The target is a ketosteroid isomerase-related protein from Phaeobacter piscinae.

Target sequence: MQITTHMPAAHTALIGDLYAAVDALNAQAVAGFLTDDVTFRLGNFDAITGRKAVEDANASFFTTIRAMGHTITGIWTSGDAIFCEGEVHYTRKDQSEHKVPFATRLGLRDDKIATYNVYADISGL

Starting minibinder sequence: QEFSESFLELIDEFEEVLEEAESKGYSLSRIKKLFGGDEDFGDQLEKALAKIKEVKESGEFSKSEKFAFQIAIAILISRIRRILKSQ

All structures and binding effects described here are predicted by computer, not measured.

Problem: What happens when the binder takes the swaps A72L/A74I in its fourth helix?

Solution: The pair is predicted to improve binding and becomes the parent sequence for the next trial. Binder I74 keeps alanine's contact with target F45 and also reaches target S123, plausibly covering more surface. L72 finds no steady partner, though neither swap is tested alone.

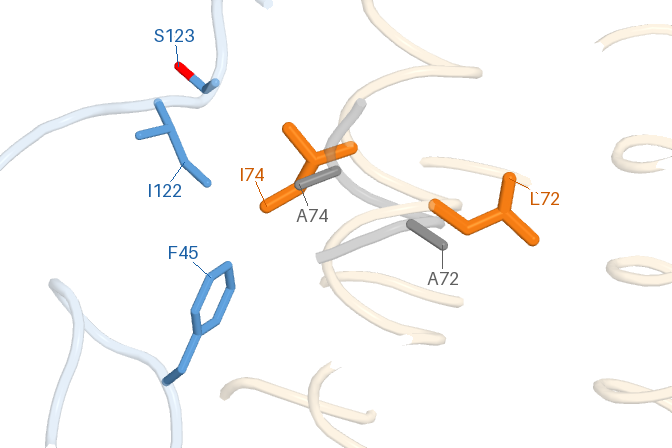
A74I/A72L near target F45, I122 and S123, with old side chains gray, new ones orange and target residues blue. Each close-up shows one of several predicted models, with close polar atoms joined by dashes; only those that persist from model to model count as bonds in the text.

Problem: How does E39K/A68I, in helices 3 and 4, compare with the parent sequence?

Solution: Predicted binding is essentially unchanged, so the parent stays. Binder A68 only grazes target S60, whereas isoleucine rests against A57 and S60. Binder position 39 makes no steady contact either way, and the added contacts bring no net gain.

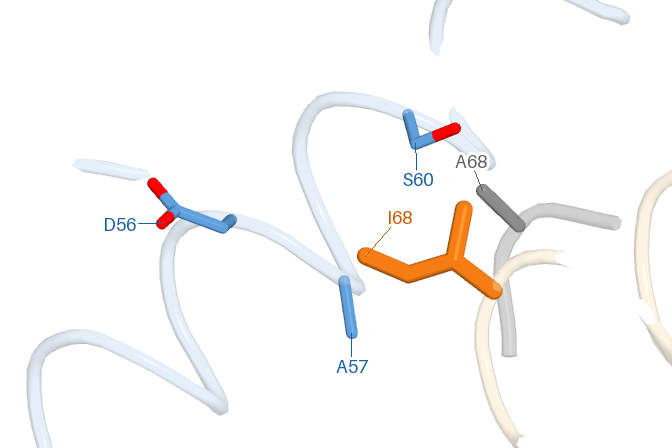
A68I beside target D56, A57 and S60.

Problem: What does S64N/Q70K do in helix 4?

Solution: The modelled interaction gets much weaker, and the pair is dropped. In the parent, binder S64 lies against target D56 and A57, and binder Q70 against target F45. The variant cannot be placed reliably, so the cause is uncertain.

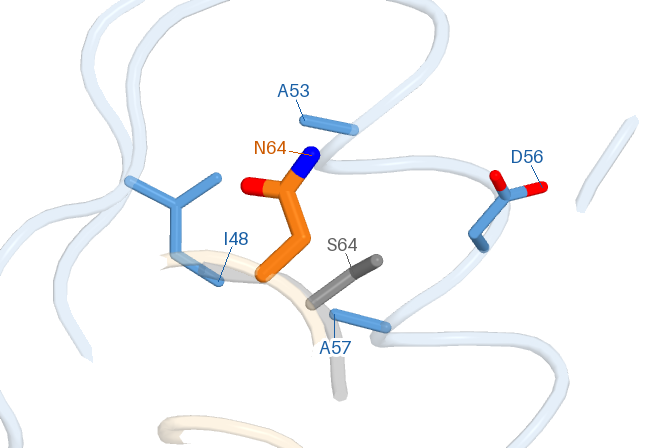
S64N with target I48, A53, D56 and A57.

Problem: Helix 4 receives I75A/S78N. What follows?

Solution: This variant outperforms the parent in silico and replaces it. Binder S78 hydrogen-bonds to the backbone of target G124, while asparagine's longer amide also bonds to that of S123 and touches L125. Binder A75 gives up most of isoleucine's contact with target T64 and L125, perhaps leaving room for the asparagine.

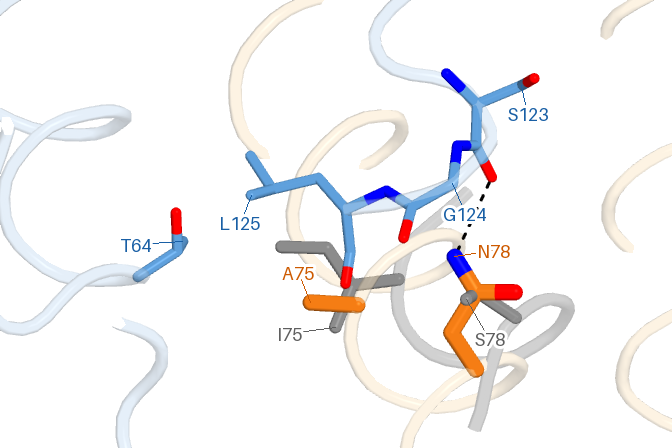
S78N/I75A near target T64, S123, G124 and L125.

Problem: How does S6Q/Q44N/S64T, spanning helices 1, 3 and 4, fare?

Solution: The modelled interaction gets stronger, and all three swaps carry forward. Binder T64 keeps serine's hydrogen bond to the backbone of target A53 and its contact with A57, while adding D56. Binder Q6 newly meets target N44, and binder position 44 loses a faint contact with target T63. The credit cannot be divided.

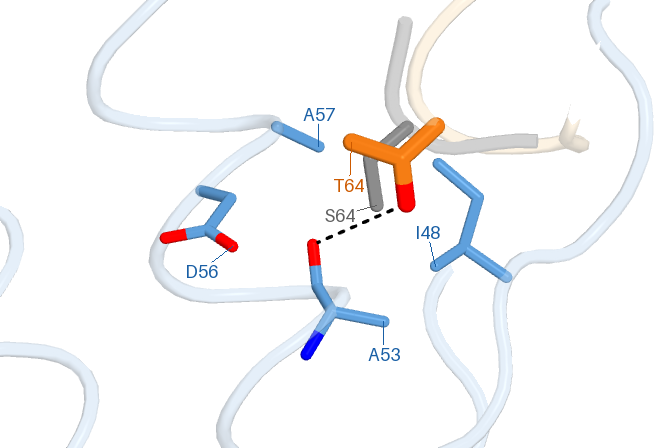
S64T with target I48, A53, D56 and A57.

Problem: What is the effect of K63Y/T64V in helix 4?

Solution: It is predicted to impair binding severely and is discarded. Valine resembles threonine but lacks its hydroxyl, and the bond to target A53's backbone disappears, a plausible cause. Binder Y63 leans on target D46, which lysine only brushed, and may share the blame.

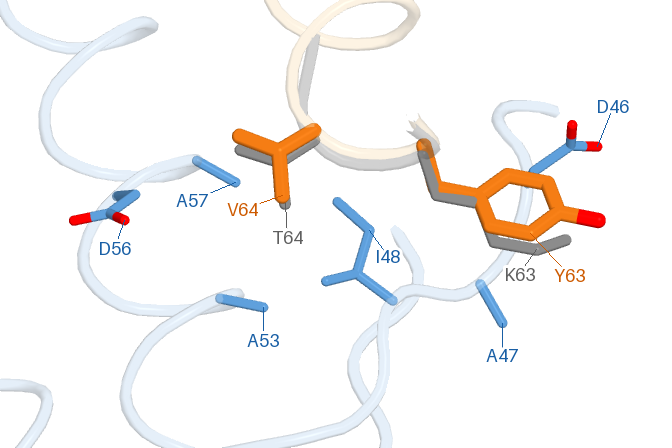
T64V/K63Y near target D46, I48, A53 and D56.

Problem: Helix 4 takes two charged residues, Q70D/N78R. What results?

Solution: The variant underperforms badly in silico, leaving the parent in place. The shorter binder D70 loses glutamine's contact with target F45. Binder R78 still bonds to target backbone, at I122 and S123, but leaves G124 and L125, suggesting that arginine fits this loop less snugly.

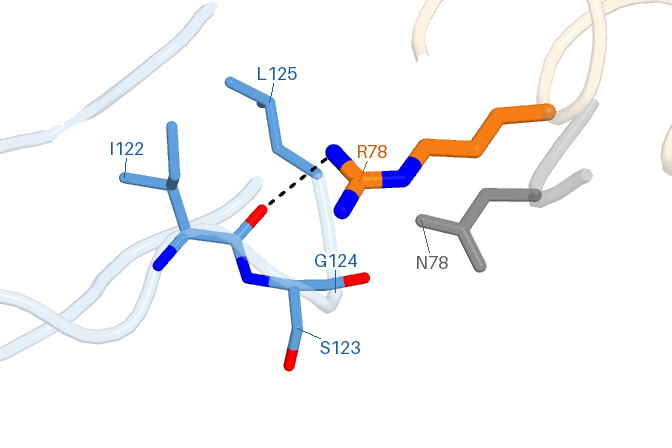
N78R beside target I122, S123, G124 and L125.

Problem: What about D38G/F67D, in a binder loop and helix 4?

Solution: Predicted binding falls sharply, with no trustworthy placement, and the pair is rejected. Binder D38 only skims target K93, but binder F67 nestles among target F40, L42, F45, I48 and A57. Putting a charge into that oily patch is the likelier problem.

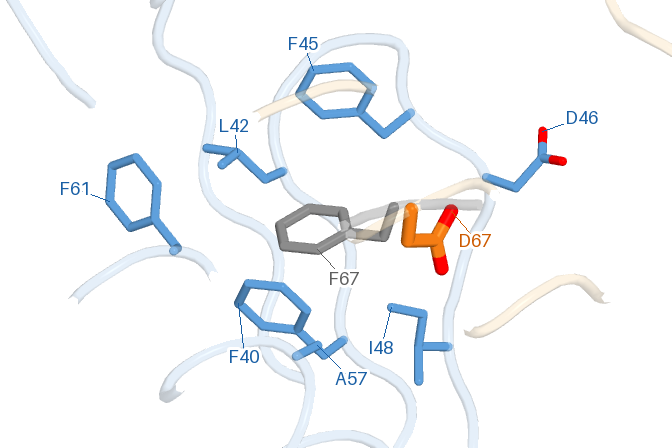
F67D laid onto the parent's pose, among target F40, L42, F45, I48 and A57.

Problem: How does helix 4 respond to K66R/A68G/R82N?

Solution: The modelled interaction becomes far weaker, so none is kept. Binder R82 lies along target R92, despite their like charges, and forms a salt bridge with D94; asparagine does neither. Binder position 66 also loses its salt bridge to target D46, and glycine may loosen the helix.

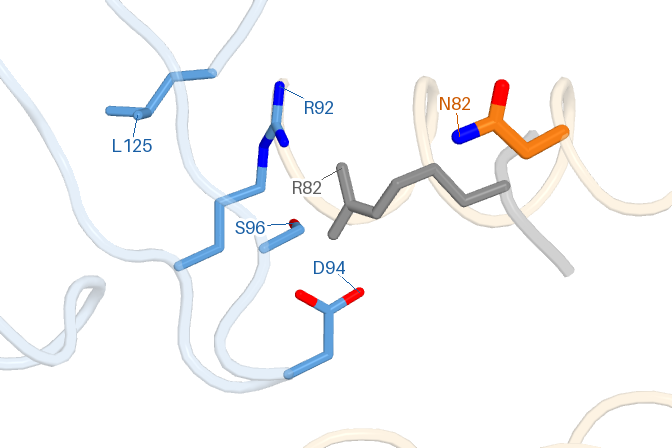
R82N near target R92, D94, S96 and L125.

Problem: What comes of I74M/R82E, also in helix 4?

Solution: The pair is predicted to impair binding greatly and is set aside. No dependable complex emerges, so explanations are tentative. Glutamate could repel target D94, arginine's former partner, and flexible methionine may fit target F45 and S123 less well than isoleucine.

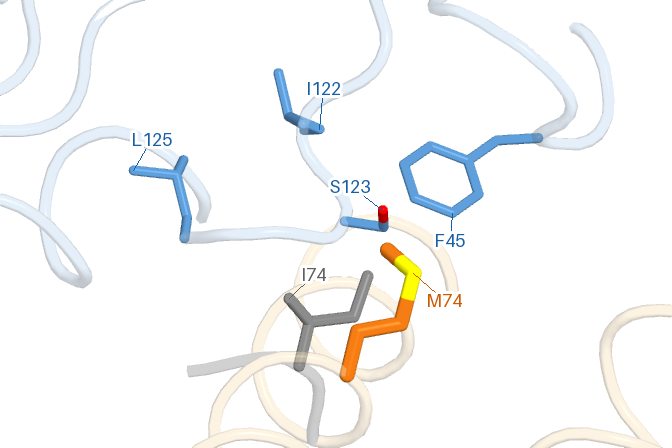
I74M with target F45, I122, S123 and L125.

Problem: A68I returns alongside E16D in helix 1. What happens?

Solution: The combination is predicted to improve binding and becomes the parent. Binder I68 spreads across target D56, A57 and S60, where alanine only grazed S60, and binder D38 and D40 gain salt bridges to target K93. Binder position 16 has no steady contact. The earlier neutral result involved a different parent and companion swap, so context seems to matter.

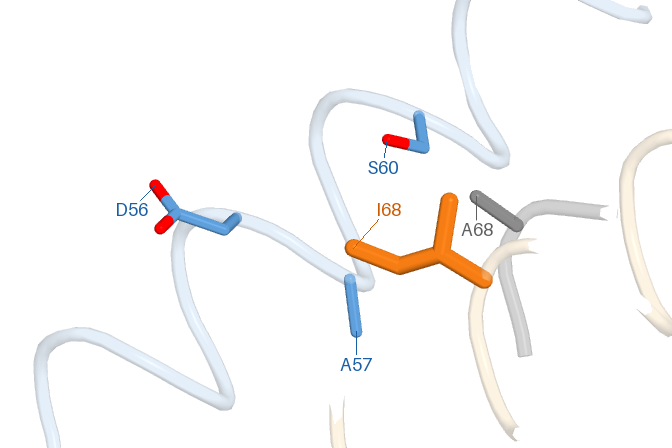
A68I beside target D56, A57 and S60.

Problem: How does F67H/Q70R perform in helix 4?

Solution: It underperforms in silico and is not retained. Binder H67 and R70 gain hydrogen bonds to the backbone of target D46 and N44, respectively, but position 67 loses target L42 and A57. The new bonds may not repay placing a polar ring in a hydrophobic patch.

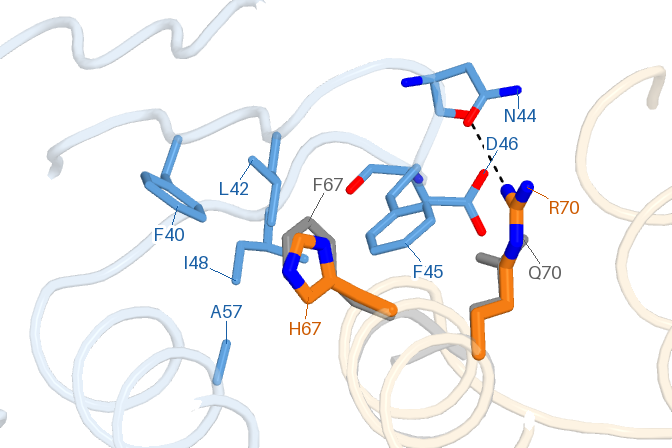
F67H/Q70R near target F40, L42, N44, F45, D46 and A57.

Problem: What does F41M/F67L, in helices 3 and 4, do?

Solution: The modelled interaction strengthens, making this the new parent sequence. Binder L67 keeps target F40, F45 and I48. Like histidine, it loses L42 and A57, suggesting that staying nonpolar matters more than keeping those contacts. Binder M41 reaches target K93, which phenylalanine did not, so either swap could be responsible.

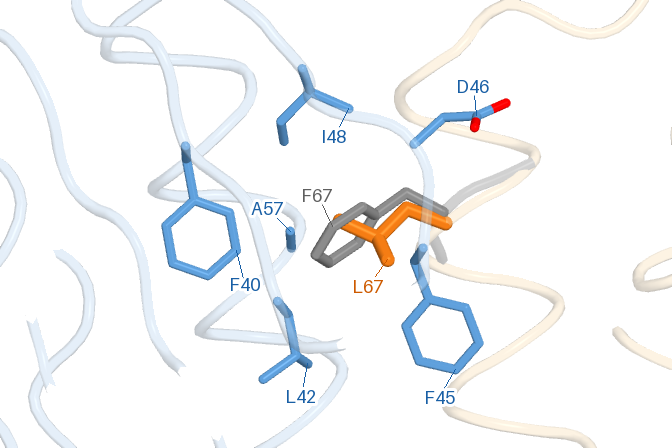
F67L among target F40, L42, F45, I48 and A57.

Problem: What follows from the neighboring helix 4 swaps K66N/L67I?

Solution: Predicted binding drops steeply, and the parent stands. Binder I67 keeps target F45 and I48 but trades F40 for D46, so branching near the backbone may limit its reach into the patch. Binder position 66 has no steady partner before or after.

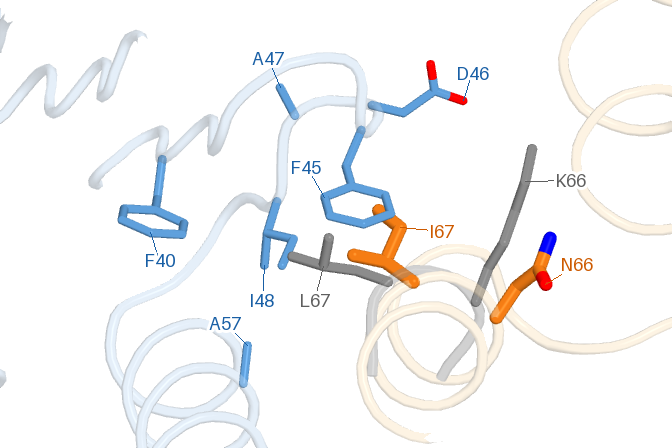
L67I/K66N near target F40, F45, D46 and I48.

Problem: Does E22K/L49I, in helices 1 and 3, alter the prediction?

Solution: The modelled interaction stays about the same, and so the parent is retained. Neither binder position steadily touches the target before or after, which probably explains the indifference.

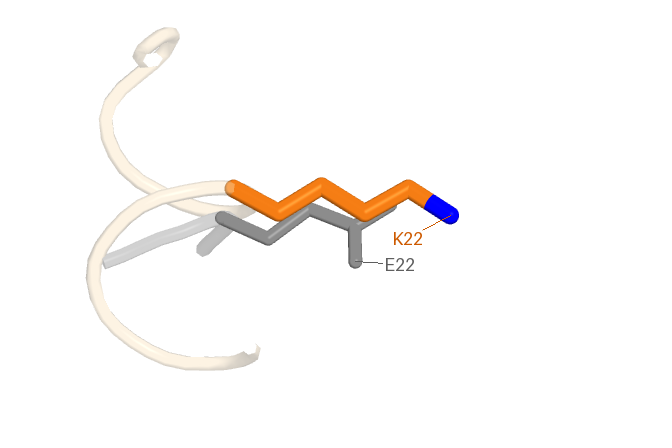
E22K, with no target residue close enough to be drawn.

Problem: How does I71V/R82M in helix 4 compare?

Solution: It underperforms by a wide margin in silico and is dropped. Binder V71 still meets target F61. Methionine, however, loses binder R82's contact with target R92, its salt bridge to D94 and its hydrogen bond to L125's backbone, probably the greater cost.

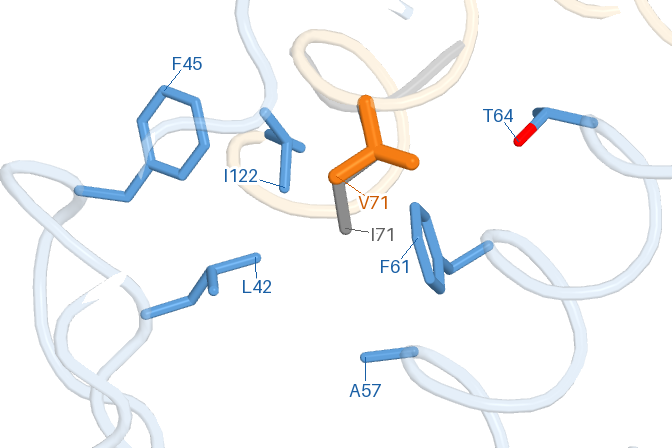
I71V with target L42, F45, F61 and I122.

Problem: What is the result of D40E/T64D/I74T across helices 3 and 4?

Solution: These swaps are predicted to impair binding heavily and go no further. Binder E40 preserves aspartate's contacts with target T63 and K93. Binder D64 still touches target A53 but brings negative charge near D56, while the smaller, more polar binder T74 keeps target F45 and loses S123. Either might hurt.

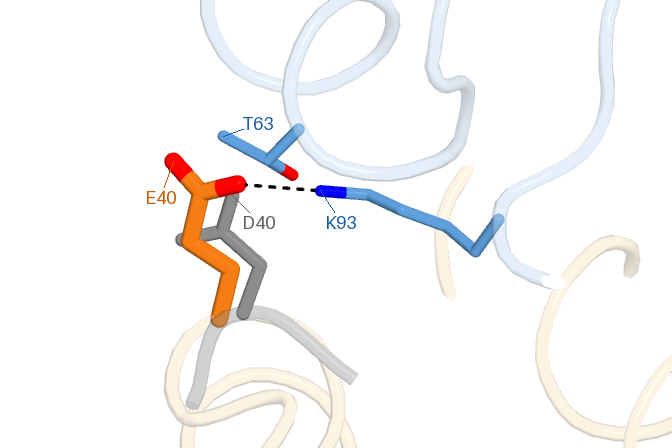
D40E beside target T63 and K93.

Problem: Helix 4 receives Q70P/I71L. What happens?

Solution: The modelled interaction weakens greatly, so the parent remains. Contacts do not explain this: binder P70 still touches target F45, and binder L71 adds target L42, F45 and I122 to F61. Proline lacks a backbone NH and may disrupt the helix.

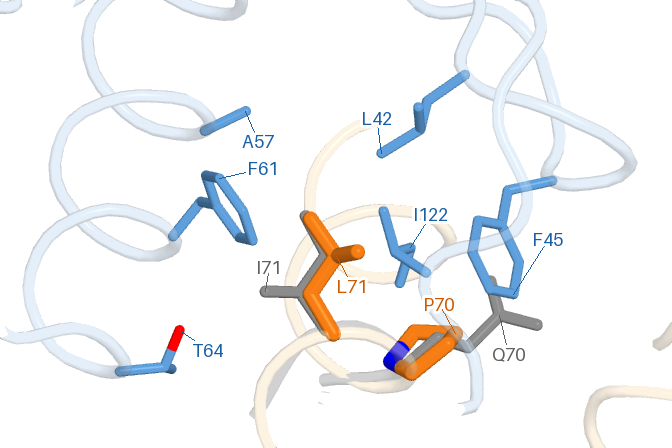
I71L/Q70P near target L42, F45, F61 and I122.

Problem: How does Q6K/R82M, in helices 1 and 4, fare?

Solution: It falls far short of the parent in silico and is not adopted. Binder position 6 loses only a faint contact with target N44. Binder M82 touches target R92 but cannot supply arginine's bonds to D94 and L125, again suggesting that these polar links matter.

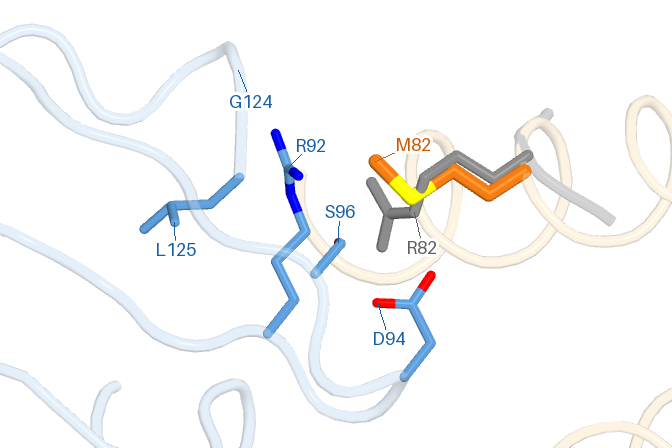
R82M near target R92, D94, G124 and L125.

The best design is the one produced by F41M/F67L. It is predicted to bind far better than the start, with a confidently modelled interface, and carries S6Q/E16D/F41M/Q44N/S64T/F67L/A68I/A72L/A74I/I75A/S78N.

Final sequence: QEFSEQFLELIDEFEDVLEEAESKGYSLSRIKKLFGGDEDMGDNLEKALAKIKEVKESGEFSKTEKLIFQILIIALINRIRRILKSQ

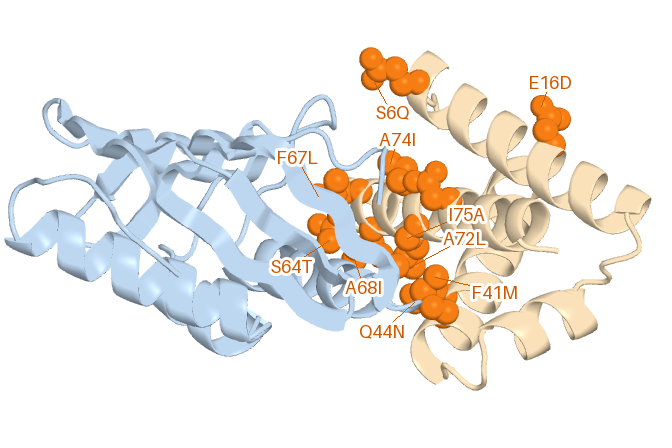
The final complex, with the target pale blue, the binder pale orange and side chains that differ from the start as orange spheres.

The predictions favor a binder whose fourth helix presents a nonpolar center flanked by polar anchors, although swaps always came in groups and individual preferences are inferred. The center wants leucine or phenylalanine at binder position 67 against target F40, F45 and I48, and isoleucine at 68, 71 and 74, facing target A57, F61 and F45 respectively. Binder Q70 also rests on target F45, and a small residue suffices at binder position 75.

The favored anchors are a small hydroxyl side chain at binder position 64 near target A53, asparagine at 78 for the backbone of target S123, and arginine at 82 for target D94 and L125. From helix 3, acidic D40 and nonpolar M41 meet target K93.

The predictions argue against polar residues or isoleucine at binder position 67, charge at 64, 70 or 78, glycine or proline within helix 4, and any of the tested replacements for R82.